# Changing a minibinder against RimP

The target is ribosome maturation factor RimP from Bacteroidota.

Target sequence: MINKKDIESVVNDYLDGGDMFLVEVFISKANVINVLVDGDEGMPISECVNISRQIEARYDRDEEDYELKVSSPGLDRPFKLFRQYEKYVGKEIEVLLKGEKKETGVLKSLTEKVINVEVIVGKKKKDKEIVAIPFGEILETKAVISFKK

Starting binder sequence: GIIEFLEKLKNSDLSNDEMAEKLREYLKKEIEEKEGKDKKIAEALYGYFMQQYSLRMGKISMSNLIERVKKEYIVLKDFMEENPKGKYTFVVNN

This is the structural model for those sequences.
């Protein structure tokens, strides 16, 4: 029987000591095994392939019918781990706060207690301010995707 | 195909920004037009490209990024050919 903790163990053992890390495992009612993995320098498709081989070595498809979805979190998905914030230092993020207020800006730094986000204030883009946002006030944080013109 | 497009783009006179936009447009079109395994491959490559481009914030040479995309394509294509009946979904930047 496929269970979440066994999948977590298989994946964590494979990733141990590297620059990639497990974000989340969940198994749907339809036996779709969802494995979310991220890396400090991103997540290559080749590692998704390697992870699925590890899971298939543990769970024989002749004995159990399942689908593997091995992926990295989308840029539009909320951050779940402190390590994901560290990855985005120097990059633009969007923060949804309690009370449904949003802050968008460049993540400048963080501690165990707060993130420091540089936001544009006033009418001019050069009018910038650092806002310290406690983790306890954050509902979601997402990357901001943009292409330069 | 994808390899031919990537080689043509790499050898073009386009700027990094123009190459990035052309690659983005090509992969989106592949996702819209392809079905089955070809669609899944296009989706994975699109996600990988978007992830790498976003993380580097335009600092990466598009020549280097194109080579990385080619490598990932070959690995994924070979894997799907080895596992024609397998139920897999690989989505970088889901």

All structures and binding effects described here are inferred by computation rather than measured.

## 1. p.Tyr53Phe

What verdict would you give p.Tyr53Phe for predicted binding to the target?

Prediction: Neutral; binding is about level with the template, meaning the best design so far, which for now is the starting binder.

Tyr53, in the binder's third helix, rests against target Phe147. Phenylalanine keeps the ring and drops the hydroxyl, but finds no stable contact. Binder Gln51 also loses its hydrogen bond to target Ser72. Neither interaction seems essential, and the template stays.

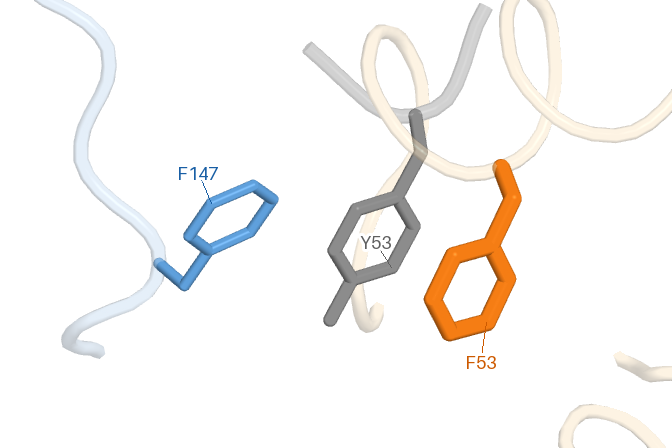
The p.Tyr53Phe change beside target Phe147, with the old side chain in gray, the new one in orange and target residues in blue. The close-ups each come from a single predicted structure, whose polar contacts are dashed; some don't hold up in repeat predictions, and the text doesn't count them.

## 2. p.Glu72Lys

Does the p.Glu72Lys mutant enhance the binder's modelled binding to the target?

Prediction: No, it greatly reduces binding.

Glu72, in the binder's fourth helix, lies against target Pro44 and Ile45 and hydrogen-bonds to the backbone of Ile45 and Ser46. A carboxylate suits such a site at the start of a target helix, where backbone NH groups are typically exposed. Lysine reverses the charge and cannot accept those bonds, which may explain why the mutant cannot be placed reliably on the target. The template keeps Glu72.

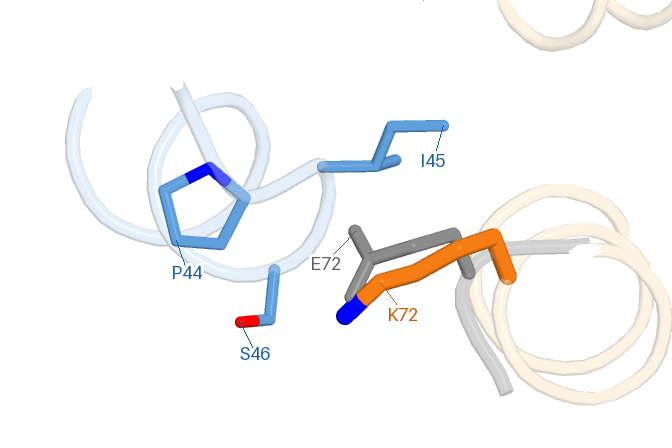
The p.Glu72Lys change with target Pro44, Ile45 and Ser46.

## 3. p.Glu72Met

Could you tell me whether p.Glu72Met improves this binder's predicted affinity?

Prediction: No, affinity drops sharply.

Methionine is flexible and uncharged, and could in principle cover target Pro44 and Ile45 as binder Glu72 does. Yet this mutant also yields no trustworthy binding arrangement. Lysine's positive charge is therefore unlikely to be the whole problem: both replacements lack the carboxylate that engages the target backbone. The change is discarded.

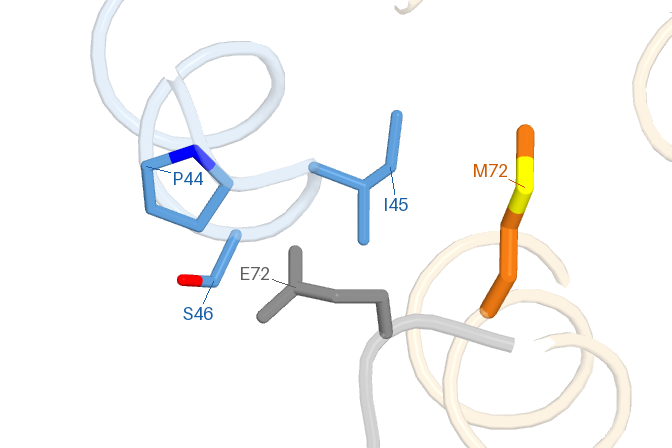
The p.Glu72Met change with target Pro44, Ile45 and Ser46.

## 4. p.Gln51Leu

Hypothetically, would p.Gln51Leu make this binder worse at binding the target or better?

Prediction: Worse.

Gln51, in the binder's third helix, touches target Gly42 and hydrogen-bonds to the Met43 backbone and to Ser72. Leucine has no polar tip and leans against target Leu75 instead, while binder Thr89 loses its hydrogen bond to target Glu67. The new hydrophobic contact apparently fails to repay the polar ones, so the template stands.

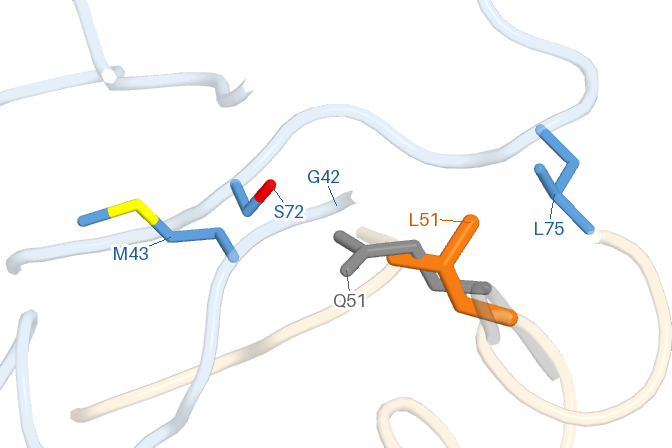
The p.Gln51Leu change among target Gly42, Met43, Ser72 and Leu75.

## 5. p.Asp17Val

Might p.Asp17Val make this design a weaker binder in the model?

Prediction: Not weaker, just roughly equivalent.

Asp17, in the binder's second helix, only grazes target Lys148 and Lys149. Valine removes the negative charge and brushes target Phe147 just as lightly. Elsewhere, binder Lys59 comes near the similarly charged target Lys91. Position 17 is probably too peripheral to matter much, and the change is not kept.

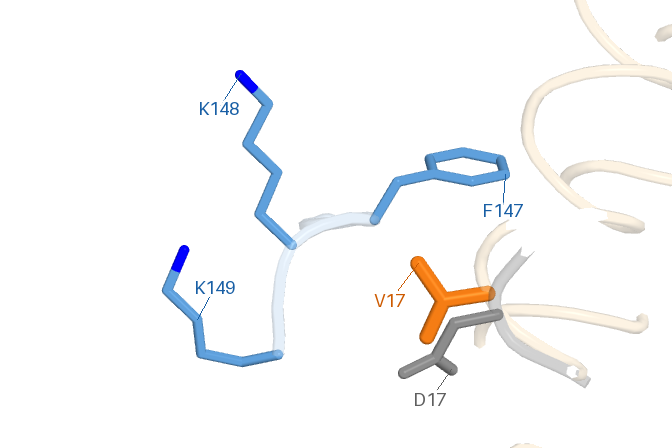
The p.Asp17Val change near target Phe147, Lys148 and Lys149.

## 6. p.Tyr53Met

Can you help me understand the expected effect of p.Tyr53Met on how well the binder recognises the target?

Prediction: Recognition looks essentially the same.

Methionine takes over the contact between binder Tyr53 and target Phe147, as a flexible nonpolar chain readily can, although binder Arg24 and Phe49 lose touch with that ring. Together with p.Tyr53Phe, this suggests that the exact packing around Phe147 is negotiable. The template retains tyrosine.

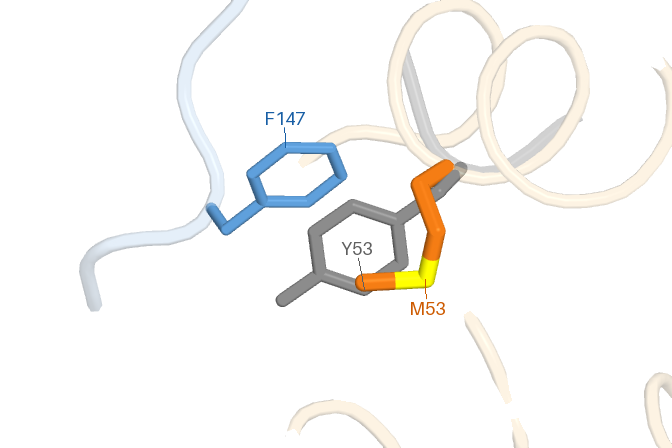
The p.Tyr53Met change beside target Phe147.

## 7. p.Glu72Tyr

What verdict would you give p.Glu72Tyr for computed binding?

Prediction: Strongly unfavourable; binding goes far down.

Tyrosine can form hydrogen bonds, but its neutral hydroxyl sits on a bulky ring, a poor imitation of binder Glu72 against the backbone of target Ile45 and Ser46. Again no dependable complex emerges. With positive, nonpolar and aromatic replacements all faring badly, the carboxylate looks like an anchor, and it stays.

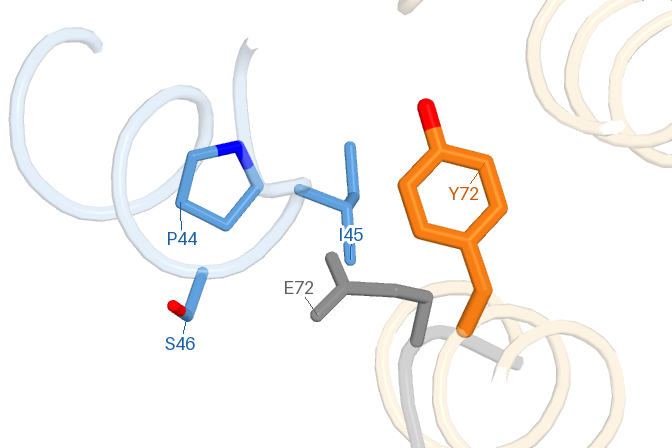
The p.Glu72Tyr change with target Pro44, Ile45 and Ser46.

## 8. p.Lys87Leu

Does the p.Lys87Leu mutant enhance modelled binding to the target?

Prediction: Yes, it enhances binding.

Lys87, in the binder's C-terminal loop, forms a salt bridge with target Asp65 and lies against Glu67, while its backbone hydrogen-bonds to Arg61 and to the Leu68 backbone. Leucine makes only glancing contact with Arg61 and Leu68. Binder Thr89 also loses its hydrogen bonds to target Glu67 and Leu68, and binder Phe90 leaves target Ser52.

These losses do not explain the gain, though they suggest that the salt bridge is dispensable. This mutant becomes the template.

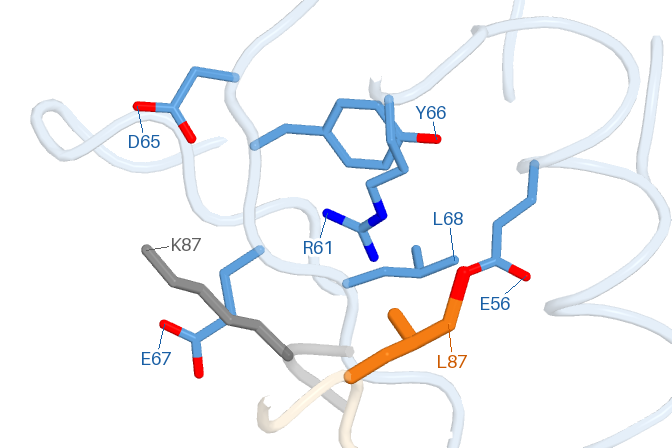
The p.Lys87Leu change with target residues including Arg61, Asp65, Glu67 and Leu68.

## 9. p.Gln51Phe

I'd be obliged to know whether p.Gln51Phe improves the predicted affinity.

Prediction: No, affinity drops a long way.

Phenylalanine touches target Gly42, Leu75 and Lys87, and binder Thr89 regains its backbone hydrogen bond with target Leu68. However, the ring cannot make the bonds from binder Gln51 to the target's Met43 backbone and Ser72. As with leucine, nonpolar contact seems a poor exchange for the amide, and the extra bulk may add to the cost. The template keeps Gln51.

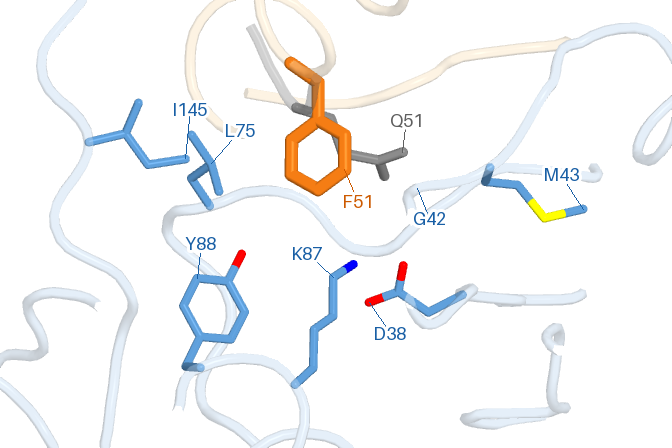
The p.Gln51Phe change with target residues including Gly42, Met43, Leu75 and Lys87.

## 10. p.Asn94Gly

Hypothetically, would p.Asn94Gly make the binder worse or better at binding?

Prediction: Neither appreciably better nor worse.

Asn94 is the binder's last residue and, in the current template, merely skims target Gly74, Leu75 and Asp76. Glycine removes the side chain and holds no lasting contact. The tip of the chain probably contributes little, and the change is left out.

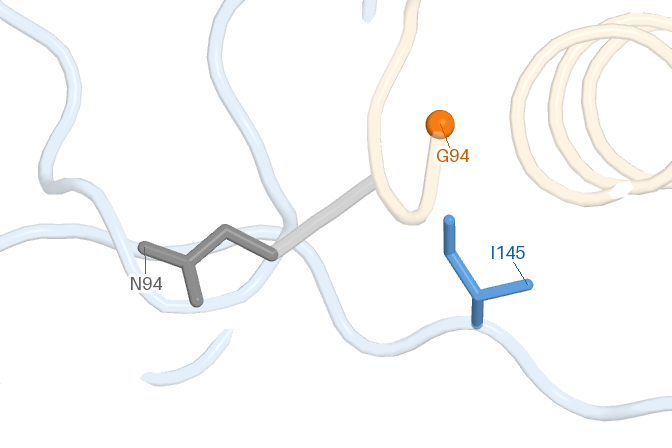
The p.Asn94Gly change with target Ile145, shown with the old binder superimposed on the new pose.

## 11. p.Arg56Tyr

I was wondering whether p.Arg56Tyr makes this a weaker binder in the model.

Prediction: Not weaker; the two are about equal.

Arg56, in the binder's third helix, forms a salt bridge with target Glu41. Tyrosine lies against that glutamate and hydrogen-bonds to both its side chain and its backbone. Binder Gln52 loses its own bond to the Glu41 backbone, while binder Ser54 gains contact with target Leu75 and a hydrogen bond to target Tyr88. The new interactions appear to offset the lost ones, and the template is unchanged.

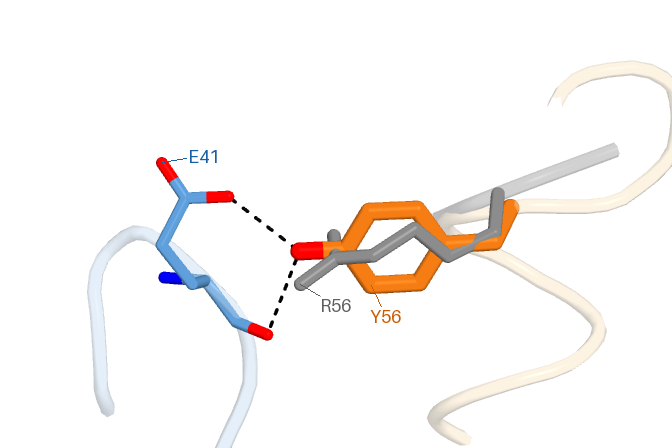
The p.Arg56Tyr change beside target Glu41.

## 12. p.Val91Met

How is p.Val91Met expected to affect the binder's recognition of the target?

Prediction: Recognition stays much the same.

In the template, Val91 of the binder's C-terminal loop touches target Ile45. The longer methionine preserves that hydrophobic contact and also reaches target Ser72. The extra reach seems to add little, so valine remains.

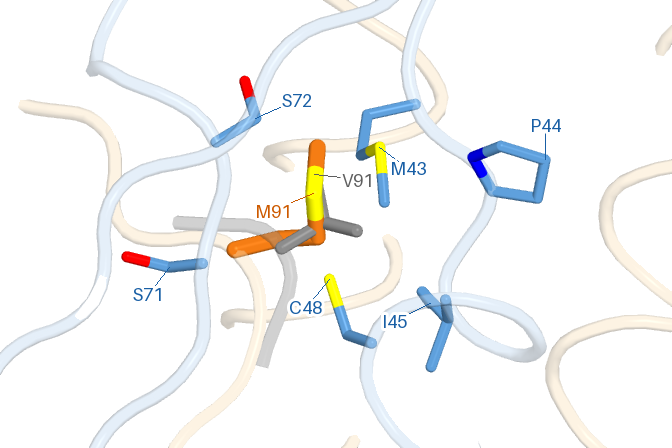
The p.Val91Met change with target residues including Ile45 and Ser72.

## 13. p.Leu87Asp

What verdict would you give p.Leu87Asp for predicted binding?

Prediction: Unfavourable; binding goes down.

Binder Leu87 only brushes target Arg61 and Leu68. Aspartate restores the backbone hydrogen bond with Leu68, but brings a negative charge to a stretch of the target that carries Asp65 and Glu67. Repulsion is one possible cost. Since leucine also outperforms lysine, the site may prefer an uncharged side chain, and the template keeps Leu87.

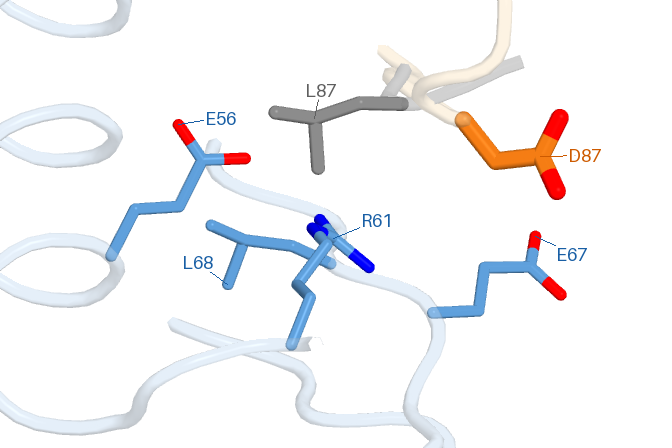
The p.Leu87Asp change among target Glu56, Arg61, Glu67 and Leu68.

## 14. p.Phe90Met

Does the p.Phe90Met mutant enhance computed binding to the target?

Prediction: Yes, binding is enhanced.

In the template, Phe90 of the binder's C-terminal loop sits only loosely by target Cys48, Val70, Ser71 and Ser72. Methionine settles against target Ile45, which the binder's third and fourth helices also contact. A flexible chain plausibly fits this hydrophobic spot better than a rigid ring. The mutant, carrying both Leu87 and Met90, becomes the template.

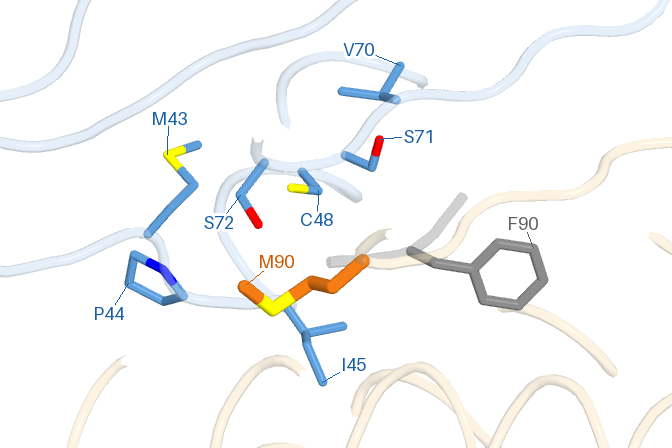
The p.Phe90Met change with target residues including Ile45, Cys48, Val70, Ser71 and Ser72.

## 15. p.Arg56Phe

Could you tell me whether p.Arg56Phe improves the modelled affinity?

Prediction: No, affinity drops.

Phenylalanine rests against target Glu41 but offers nothing polar in place of binder Arg56's salt bridge. Binder Gln52 again loses its bond to the Glu41 backbone. Tyrosine, tried on the previous template, shares that loss yet holds level, which points to its hydroxyl as the difference. Glu41 appears to want a hydrogen-bond donor, charged or not, and Arg56 stays.

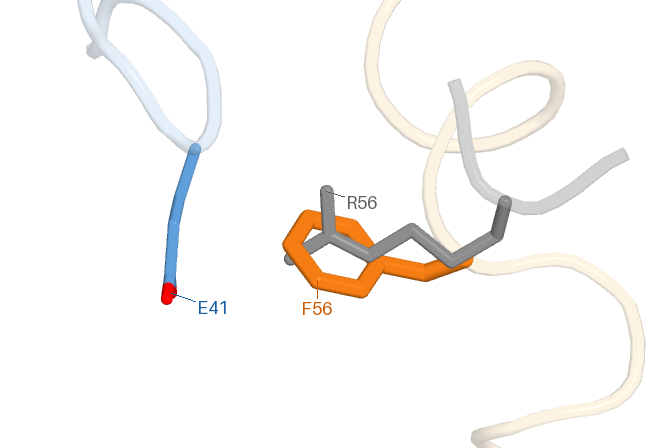
The p.Arg56Phe change beside target Glu41.

## 16. p.Val75Leu

Hypothetically, would p.Val75Leu leave the binder worse or better at binding?

Prediction: Much worse.

Val75, in the binder's fourth helix, fits against target Ser46 and Val49. Leucine touches the same residues, but binder Glu72, a helical turn away, loses contact with target Pro44. The larger side chain may be nudging that anchor out of position, though so small a shift in contacts hardly accounts for the size of the drop. The template keeps valine.

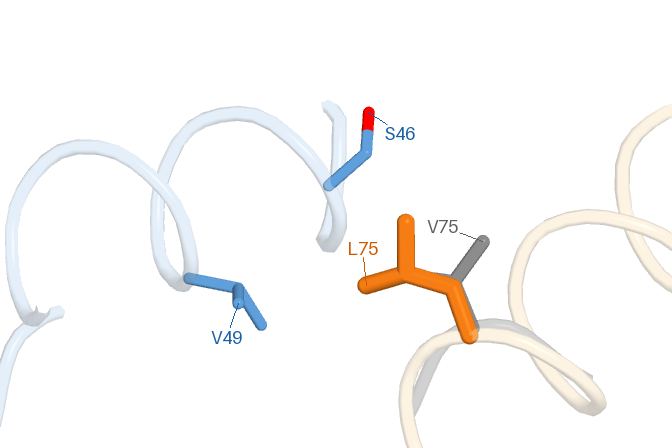
The p.Val75Leu change against target Ser46 and Val49.

## 17. p.Asn93Ser

Would p.Asn93Ser make this a weaker binder in the model?

Prediction: Not weaker, just comparable.

Asn93, near the end of the binder's tail, lightly touches target Gly74 and Asp76. The smaller serine is similarly marginal, near Asp76 and Ile145, while binder Tyr88 gains contact with target Cys48. Like position 94, this one seems to bear little load, and the change is not adopted.

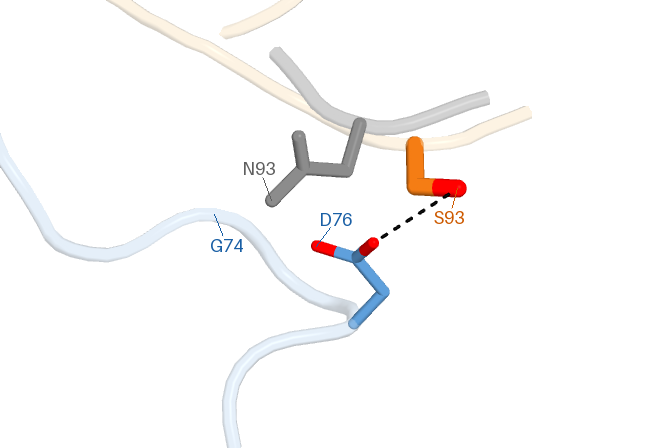
The p.Asn93Ser change near target Gly74 and Asp76.

## The final design

The best design overall is p.Lys87Leu+p.Phe90Met, which is predicted to bind better than the starting binder and has a confidently modelled interface. In this complex, binder Leu87 lies against target Glu67 and shares a backbone hydrogen bond with Leu68, while binder Met90 contacts target Ile45.

Final binder sequence: GIIEFLEKLKNSDLSNDEMAEKLREYLKKEIEEKEGKDKKIAEALYGYFMQQYSLRMGKISMSNLIERVKKEYIVLKDFMEENPKGLYTMVVNN

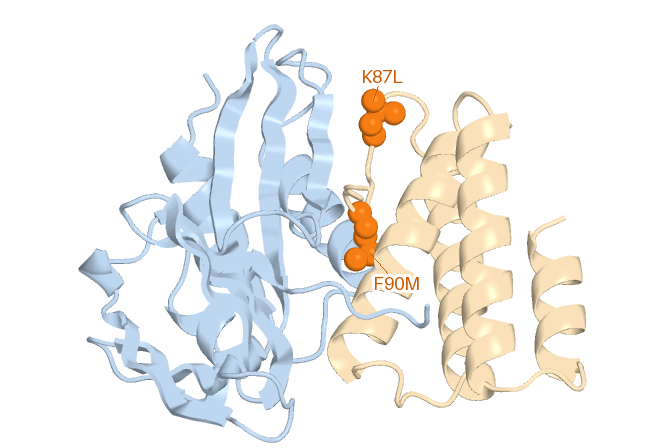
The whole final complex, with the target in pale blue, the binder in pale orange and the side chains from p.Lys87Leu+p.Phe90Met as orange spheres.

## What this target wants from a binder

The predictions favour an interface centred on target Glu41 to Val49. Binder position 72 needs its glutamate against the Ile45 and Ser46 backbone, with a compact valine nearby at 75. Position 51 favours glutamine's amide for the Met43 backbone, and position 56 a donor such as arginine or tyrosine for Glu41.

Target Ile45 gathers nonpolar side chains: binder Tyr48, Leu76 and Met90, where methionine is preferred to phenylalanine. At 87, leucine is favoured over either charged residue tried. Binder Phe79 against target Val49 and Arg53, and the salt bridge from binder Glu82 to Arg53, persist but are untested. Binder positions 17, 53, 91, 93 and 94 tolerate the changes tried without gaining from them.

The predictions argue against replacing Glu72, enlarging Val75, putting aspartate at 87, or trading the polar groups at 51 and 56 for purely hydrophobic ones.